A binder that settles on a helical surface must cover exposed aromatic and aliphatic side chains without stranding the polar groups among them. The site on the nucleotidyltransferase-like protein from Schleiferia thermophila posed this problem, with phenylalanine, tyrosine and leucine lying among amides and charged residues. The binder was a nanobody, numbered here sequentially, like the target, rather than by an antibody scheme. All structures and binding outcomes were predicted computationally, and none was measured.

Target sequence: MIFGISYSIPEVILKLSEINESTALLAGKYHDVQYLCSFFKVKVLYLVGSAARAQHQQGEDFDFLVDFTENNPDERAKLLIALKNQLNSLFNIHIDLYEINDPEVEQPIHHKSEKILIYRK

Starting nanobody: QVKLQESGGGLVQPGESLTLSCAVSVRNFSNYFLGWYRQAPGKQREMVASIAPNGLKIYLDSVKGRFTVSRDNTKNTVKLQMNSLKPEDTAIYYCNAIGLEGGKVYEYWGQGTQVTVSS

Here is the predicted structure of the unmutated complex.
Amino acid sequence: MIFGISYSIPEVILKLSEINESTALLAGKYHDVQYLCSFFKVKVLYLVGSAARAQHQQGEDFDFLVDFTENNPDERAKLLIALKNQLNSLFNIHIDLYEINDPEVEQPIHHKSEKILIYRK
Amino acid sequence: QVKLQESGGGLVQPGESLTLSCAVSVRNFSNYFLGWYRQAPGKQREMVASIAPNGLKIYLDSVKGRFTVSRDNTKNTVKLQMNSLKPEDTAIYYCNAIGLEGGKVYEYWGQGTQVTVSS
Repeated sequence: MIFGISYSIPEVILKLSEINESTALLAGKYHDVQYLCSFFKVKVLYLVGSAARAQHQQGEDFDFLVDFTENNPDERAKLLIALKNQLNSLFNIHIDLYEINDPEVEQPIHHKSEKILIYRK
Repeated sequence: QVKLQESGGGLVQPGESLTLSCAVSVRNFSNYFLGWYRQAPGKQREMVASIAPNGLKIYLDSVKGRFTVSRDNTKNTVKLQMNSLKPEDTAIYYCNAIGLEGGKVYEYWGQGTQVTVSS
């Protein structure tokens, strides 16, 4: 079951499976990612970087952009760390997790054509 | 006051088994992620296993198939069954609980229990 009014499992899994081997591996854990996002109050999660551009190579990081429904910055920081820890362990690959509105996030990462929607509340 | 109390550590030989247990005194235990972390001397602490409120279990690759995490929501305990222990499993093992209550993150750590696997 996909939580809330979000994308169907087949649509997201199909899109991930067609990009590259790394995103196909991510697709195998799609349900677990949906659960983690729901628990940690994620509003939206995007896969970005080389994986989103079908240029990911074995051993490279996954890069994610996240937004939370929480508005308090201190609580958002805690949610970010907690989600990052679970995703790192789930994939057993180093992942980078950035908030969408983080002023230190590079502008190319925000470009629409270079991100894959993974979760939406 | 929230308390996490680990037990079950000790000295064993390679190939032997240990069961770690942690009693967790949080009020809404069933709504917490529970986990086991370990830290060997001179190394960073790493997550070994976690078990979510819905039962999702996540393991460090090097322990998959050897370690099993479980929880008992009636006794407020989390356990780590460690089979086929290796010298590289030697570390202090810490119990962790993290949950969300009223939109706030609450995280608690135990004091740690030593696991030593001798050669």

In each round, mutations were made in the best design so far, the parent, and judged against it.

The first round introduced Phe33Met/Leu56Val, which left the binder's predicted affinity about the same. In CDR1, Phe33 had lain against target Tyr35, Leu36, Phe39, Phe40 and Gln86, and methionine reached all but Tyr35. In CDR2, the shorter Val56 only grazed target Asp32. Binder Asn54 lost its backbone hydrogen bond to target Tyr35, while binder Met47 gained one to target Ser89. An aromatic ring at 33 appeared dispensable, but the parent was kept.

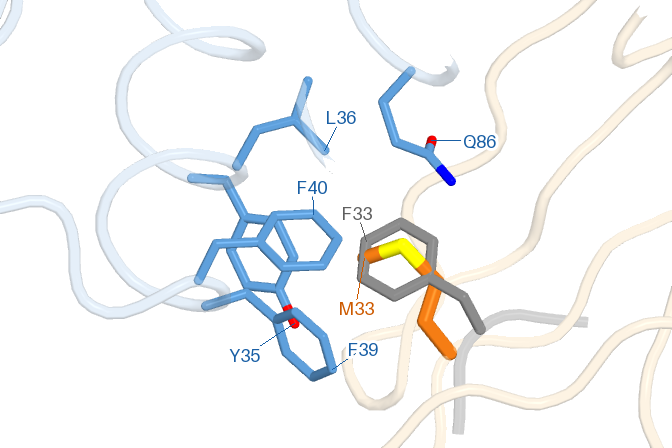
Phe33Met beside target Tyr35, Leu36, Phe39, Phe40 and Gln86, with the old side chain gray, the new one orange and the target's residues blue. These views use one predicted model apiece and draw its polar contacts as dashes; the text goes by what most predictions agree on, which may be fewer bonds.

With Phe33Trp/Ser50Gly, the complex was predicted to be far looser. No reliable binding geometry emerged, so new contacts could not be assigned. The larger indole may have crowded the space beside the target's phenylalanines, and glycine lacked the hydroxyl through which CDR2's Ser50 had bonded to target Gln86.

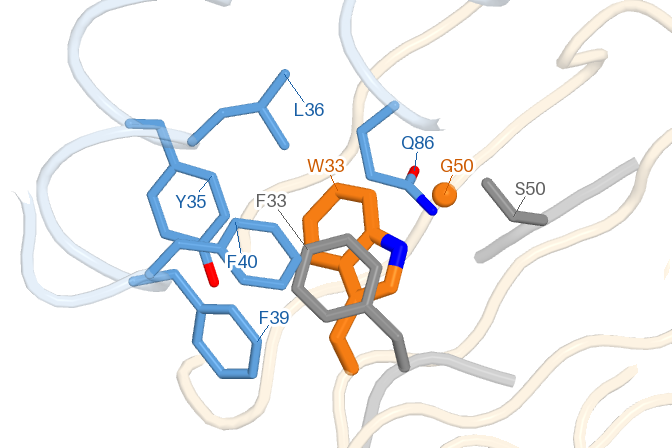
Phe33Trp/Ser50Gly with target Tyr35, Leu36, Phe39, Phe40 and Gln86.

Phe33Trp/Ile58Pro/Leu100Gly was a probable severe impairment, and the model again could not place the binder with confidence. Ile58 of CDR2 had covered target Ser89 and Leu90, and Leu100 of CDR3 had covered target Phe39, Phe40, Lys41 and Leu79. Tryptophan was common to this round and the previous one, but the changes at these two hydrophobic contacts could equally have been responsible.

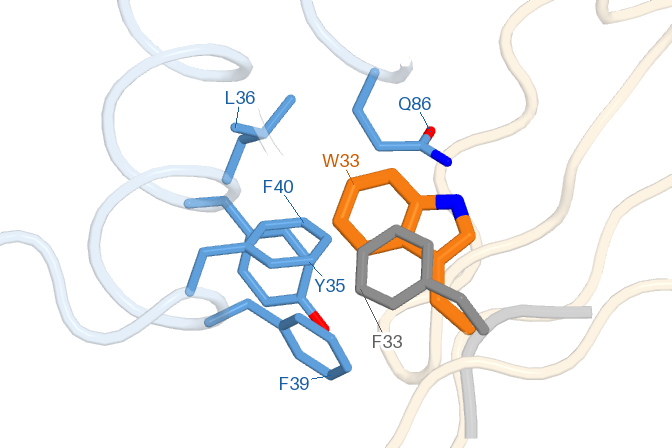
Phe33Trp with target Tyr35, Leu36, Phe39, Phe40 and Gln86.

For Ala52Thr/Gly99Thr/Gly103Gln, the computed consequence was a large loss. Ala52 of CDR2 had rested on target Tyr35, whereas the two CDR3 glycines had scarcely met the target. Added bulk or restricted loop conformations might have been the cause, but no dependable model of the complex was available to tell.

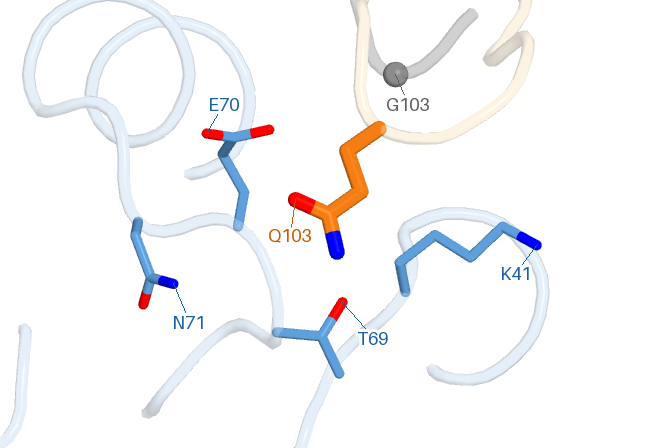
Gly103Gln near target Lys41, Thr69, Glu70 and Asn71.

Once Asn54Lys/Lys104Ser/Val105Thr was introduced, the modelled interaction weakened. Lys54 stayed against target Tyr35 without the backbone hydrogen bond, and CDR3 position 104 remained marginal. Thr105 added a hydrogen bond to target Glu75 but gave up valine's contact with target Leu79, and binder Leu100 parted from target Phe40. The new polar bond may have been poor compensation for the lost nonpolar contact.

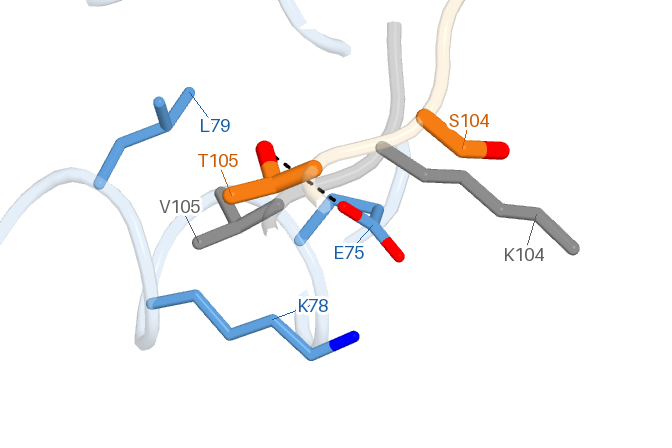
Val105Thr and Lys104Ser with target Glu75, Lys78 and Leu79.

The Pro53Lys/Asn54Leu/Leu100Phe change sharply decreased predicted affinity. Phe100 kept all of leucine's partners, but CDR2 loosened its hold: Lys53 lost proline's contact with target Phe39, and Leu54 had no stable partner. Binder Met47 and Ser50 also let go of target Gln86, which bonded to binder Tyr37 instead. The contacts implicated CDR2 more than the new ring.

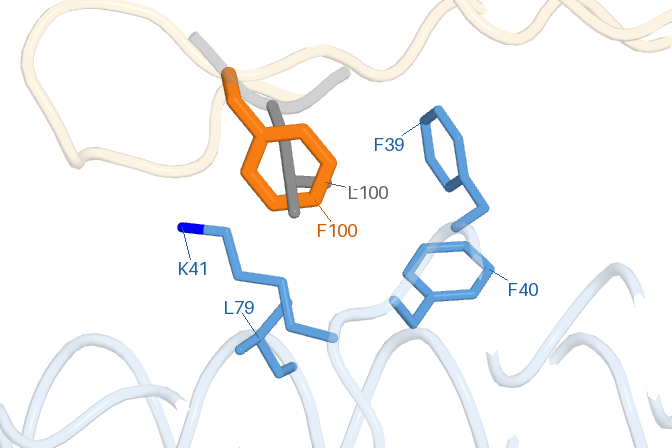
Leu100Phe with target Phe39, Phe40, Lys41 and Leu79.

The complex bearing Phe33Leu/Gly103Ser was likely tighter than the parent's. Leu33 retained target Phe39, Phe40 and Gln86 while releasing Tyr35 and Leu36, and Ser103 settled against target Glu70, which glycine had only brushed. A compact aliphatic group may have fitted better beside the target's rings, or serine may have steadied the loop. This design became the parent.

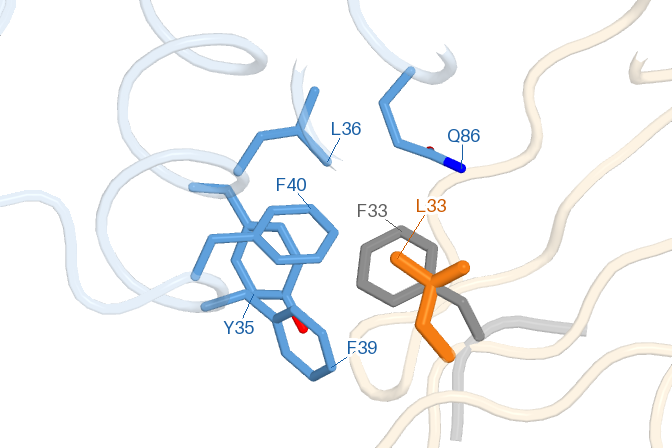
Phe33Leu with target Tyr35, Leu36, Phe39, Phe40 and Gln86.

Asn54His/Ile58Val was a probable impairment. His54 preserved both the packing and the backbone hydrogen bond at target Tyr35, and Val58 still met target Ser89 and Leu90. Valine offered one carbon less to bury, but the unchanged contacts did not explain the result.

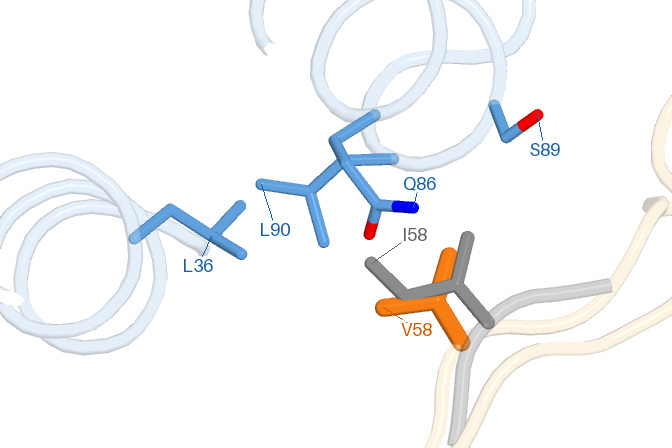
Ile58Val with target Leu36, Gln86, Ser89 and Leu90.

Leu56Phe/Ser103Gly brought a predicted loss. Phe56 stayed on target Asp32 but exchanged Leu36 for Tyr35, and the restored glycine made only glancing contacts. Binder Leu33, Met47 and Ser50 all lost target Gln86, which bonded to binder Tyr37. The ring may have displaced the binder, although removal of the serine could also have contributed.

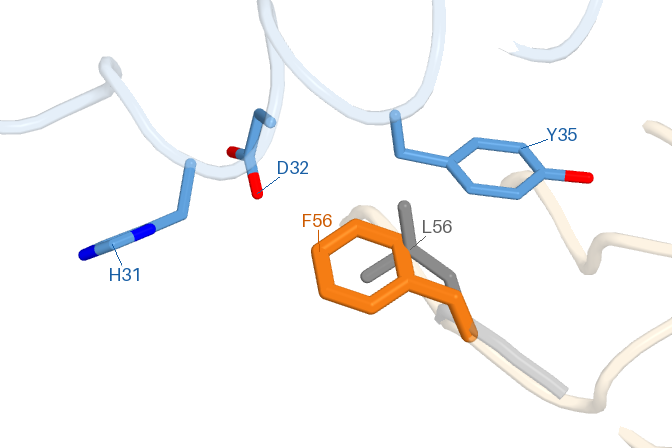
Leu56Phe near target His31, Asp32 and Tyr35, with the old binder superimposed on the new pose.

After Asn31Arg/Leu100Pro/Glu107Asp was introduced, the computed interaction strengthened. Pro100 held the same target residues as leucine, Phe39, Phe40, Lys41 and Leu79, while Arg31 in CDR1 and Asp107 in CDR3 barely reached the target. Framework Tyr37 gained a hydrogen bond to target Asn85, and the Val105 backbone gained one to target Lys78, though binder Ser103 drew away from target Glu70. Proline may have stiffened CDR3 in a useful shape, but its effect was not isolated. All three mutations passed into the new parent.

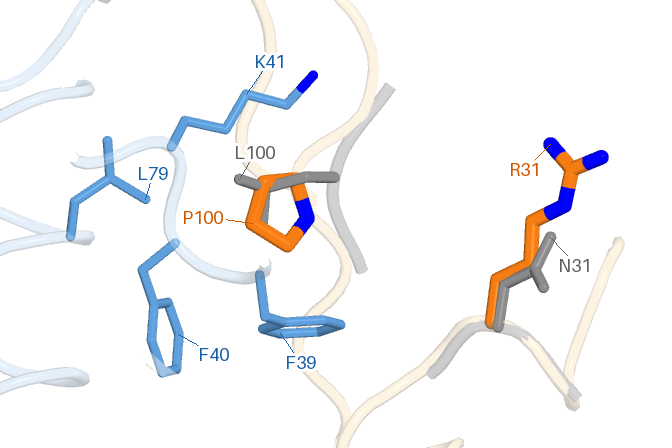
Leu100Pro and Asn31Arg with target Phe39, Phe40, Lys41 and Leu79.

Ile58Ser/Pro100Asp greatly reduced the binder's predicted affinity. Asp100 formed a salt bridge with target Lys41 but abandoned Phe39, Phe40 and Leu79, and Ser58 no longer covered target Leu90. Binder Asp61 and Val105 also lost hydrogen bonds to target Asn92 and Glu75, respectively. One ion pair apparently could not repay the uncovering of two hydrophobic patches.

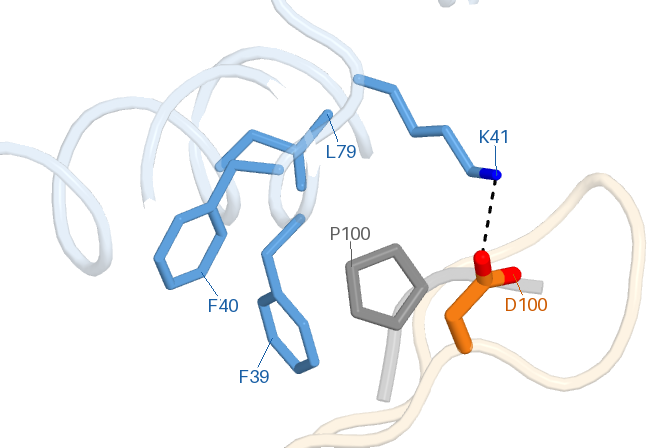
Pro100Asp with target Phe39, Phe40, Lys41 and Leu79.

With Tyr32Phe/Tyr59Ile/Gly102Arg, the complex was likely about as tight as before. Binder positions 32 in CDR1 and 59 in CDR2 remained peripheral. In CDR3, Arg102 and Glu101 made new backbone hydrogen bonds to target Lys41, perhaps too exposed to water to matter. The parent stood.

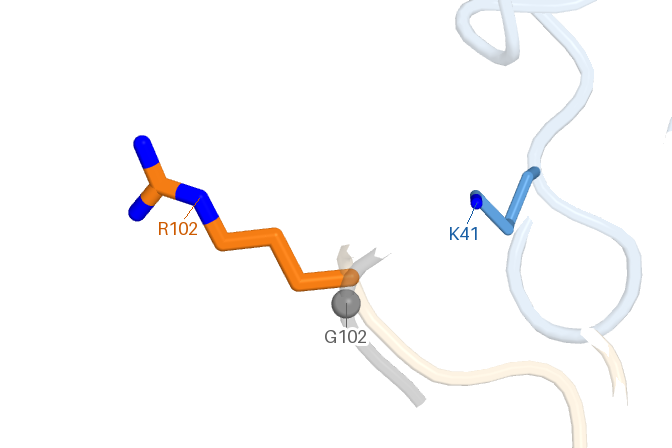
Gly102Arg beside target Lys41.

Pro53Lys/Ser103Glu was a probable major impairment. The binder adopted a different pose, in which Lys53 formed a salt bridge with target Glu18 and Glu103 had no lasting contact. Lysine at 53 had again accompanied a large loss, suggesting that proline's compact ring suited target Phe39 better than a long, charged chain.

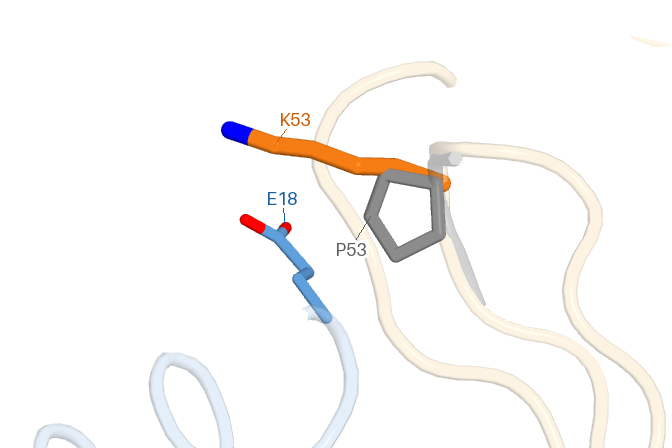
Pro53Lys with target Glu18, the old binder being overlaid on the new pose.

The predicted consequence of Ser50Asp/Pro100Tyr was a steep loss. Asp50 still bonded to target Gln86, and Tyr100 bonded to the backbone of target Phe39 but did not cover Phe40. Binder Tyr37 and Met47 both lost target Asn85. Burying a carboxylate or removing proline's constraint may have cost more than these hydrogen bonds returned.

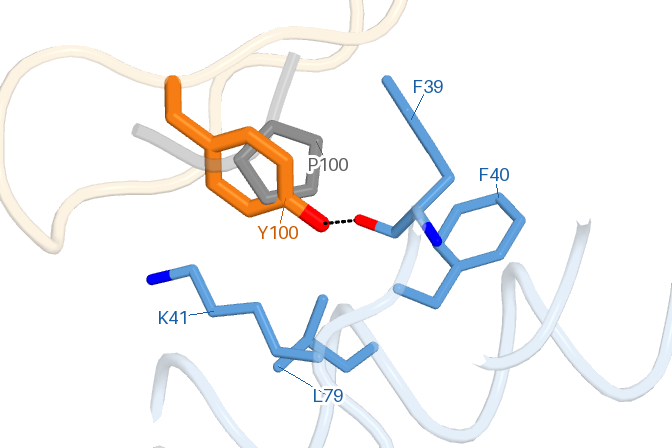
Pro100Tyr with target Phe39, Phe40, Lys41 and Leu79.

Once Ser50Thr/Ser103Tyr was introduced, the modelled interaction persisted essentially unaltered. Threonine preserved the hydrogen bond to target Gln86, and Tyr103, like serine, merely skirted target Glu70 and Glu75. The bond from binder Tyr37 to target Asn85 disappeared without evident cost. The parent was retained.

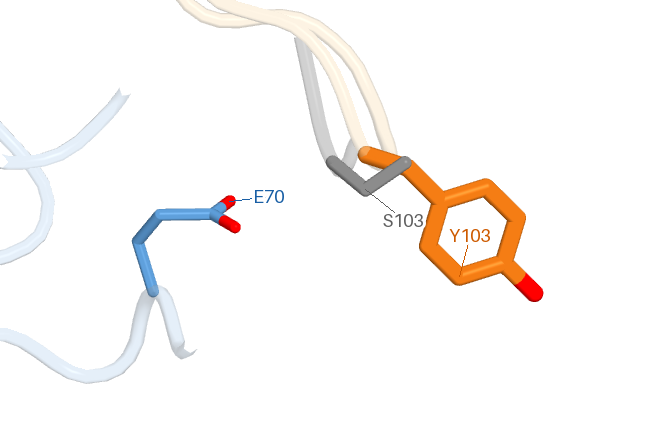
Ser103Tyr near target Glu70.

The Arg31Ile/Ile58His change lowered predicted affinity substantially. Position 31 stayed at the margin of target Phe39, while His58 kept target Leu90 but lost Ser89. Binder Leu56 also left target Leu36, among other losses. The flat, polar imidazole was plausibly a poor substitute for isoleucine on this patch.

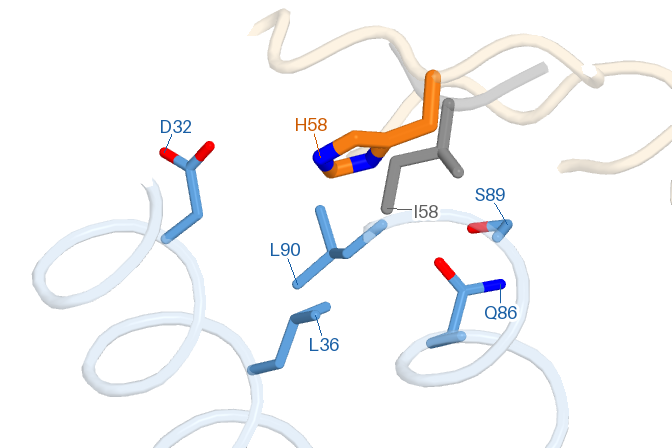
Ile58His with target Asp32, Leu36, Gln86, Ser89 and Leu90.

The complex carrying Ser50Thr/Ala52Phe was likely looser. Thr50 held target Gln86, and Phe52 extended beyond target Tyr35 to Leu36, Phe39, Phe40 and Gln86. Meanwhile binder Leu56 lost target Leu36, and binder Ile98 lost target Phe40. Since Thr50 had been tolerated earlier, the ring was the likelier cause, perhaps gaining its contacts by displacing its neighbors.

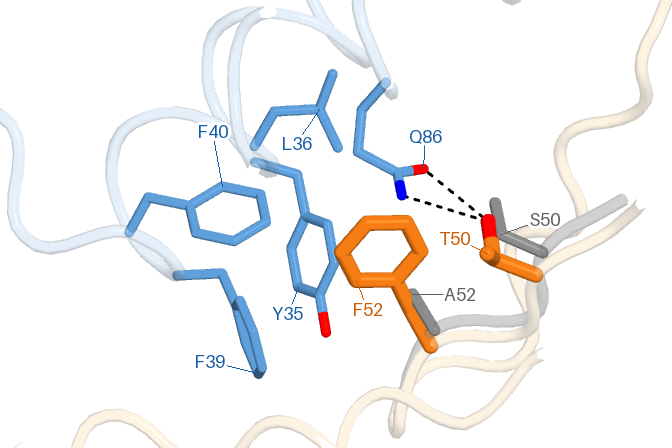
Ala52Phe and Ser50Thr with target Tyr35, Leu36, Phe39, Phe40 and Gln86.

Arg31Glu/Asn54Tyr/Ser103Asn was a probable large impairment. Tyr54 lay on target Tyr35 without the backbone hydrogen bond, and binder Pro53 and Leu56 lost target Phe39 and Leu36, respectively. Glu31 and Asn103 remained peripheral. Binder Lys104 gained a salt bridge to target Glu70, which seemingly did not offset the disturbance of CDR2.

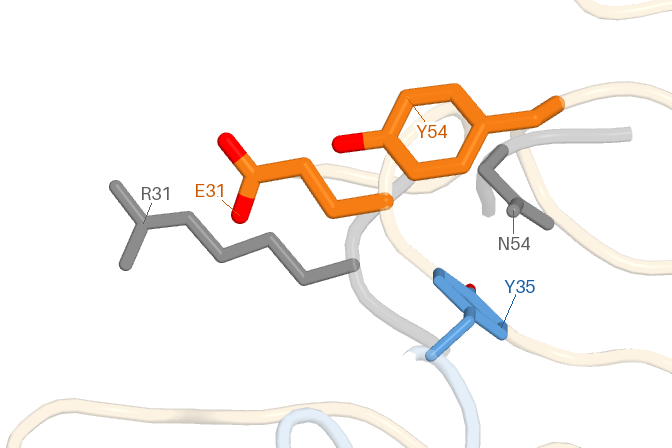
Asn54Tyr and Arg31Glu with target Tyr35.

The best design was therefore the product of the tenth round, Asn31Arg/Phe33Leu/Leu100Pro/Gly103Ser/Glu107Asp. It had a confidently modelled interface and was predicted to bind far better than the starting nanobody.

Final nanobody: QVKLQESGGGLVQPGESLTLSCAVSVRNFSRYLLGWYRQAPGKQREMVASIAPNGLKIYLDSVKGRFTVSRDNTKNTVKLQMNSLKPEDTAIYYCNAIGPEGSKVYDYWGQGTQVTVSS

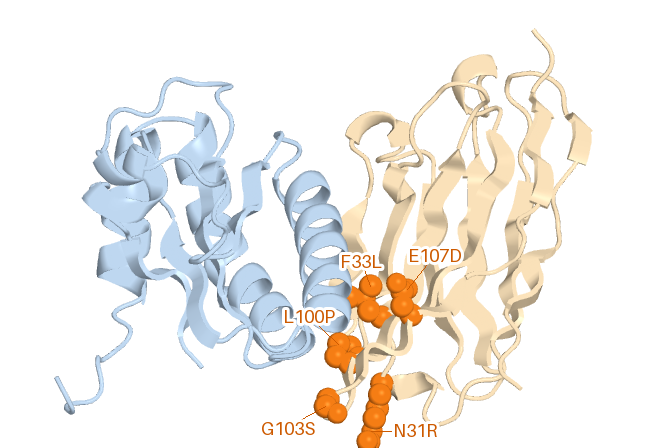
The whole final complex, with the target pale blue, the binder pale orange and the side chains that differ from the start as orange spheres.

The predictions favored compact nonpolar side chains over the target's hydrophobic patches: binder Leu33, Ile98 and Pro100 around target Phe39 and Phe40, Val105 on target Lys78 and Leu79, and Ile58 on target Ser89 and Leu90. Along target Asp32, Tyr35, Leu36 and Phe39, they favored keeping the binder's Ala52, Pro53, Asn54 and Leu56, and every replacement of Asn54 or Ile58 belonged to a design predicted to be weaker. Target Gln86 was suited by a small neutral hydroxyl at binder position 50, with framework Met47 alongside, while binder Asp61 and the Val105 backbone supplied polar contacts at the edges. Binder position 103 could tolerate even a tyrosine.

Although mutations were never tested singly, the predictions weighed against tryptophan at binder position 33, aromatic bulk at 52, 54 or 56, and charge at 50, 53 or 100. Above all, they disfavored trading close nonpolar contact for an added hydrogen bond or salt bridge.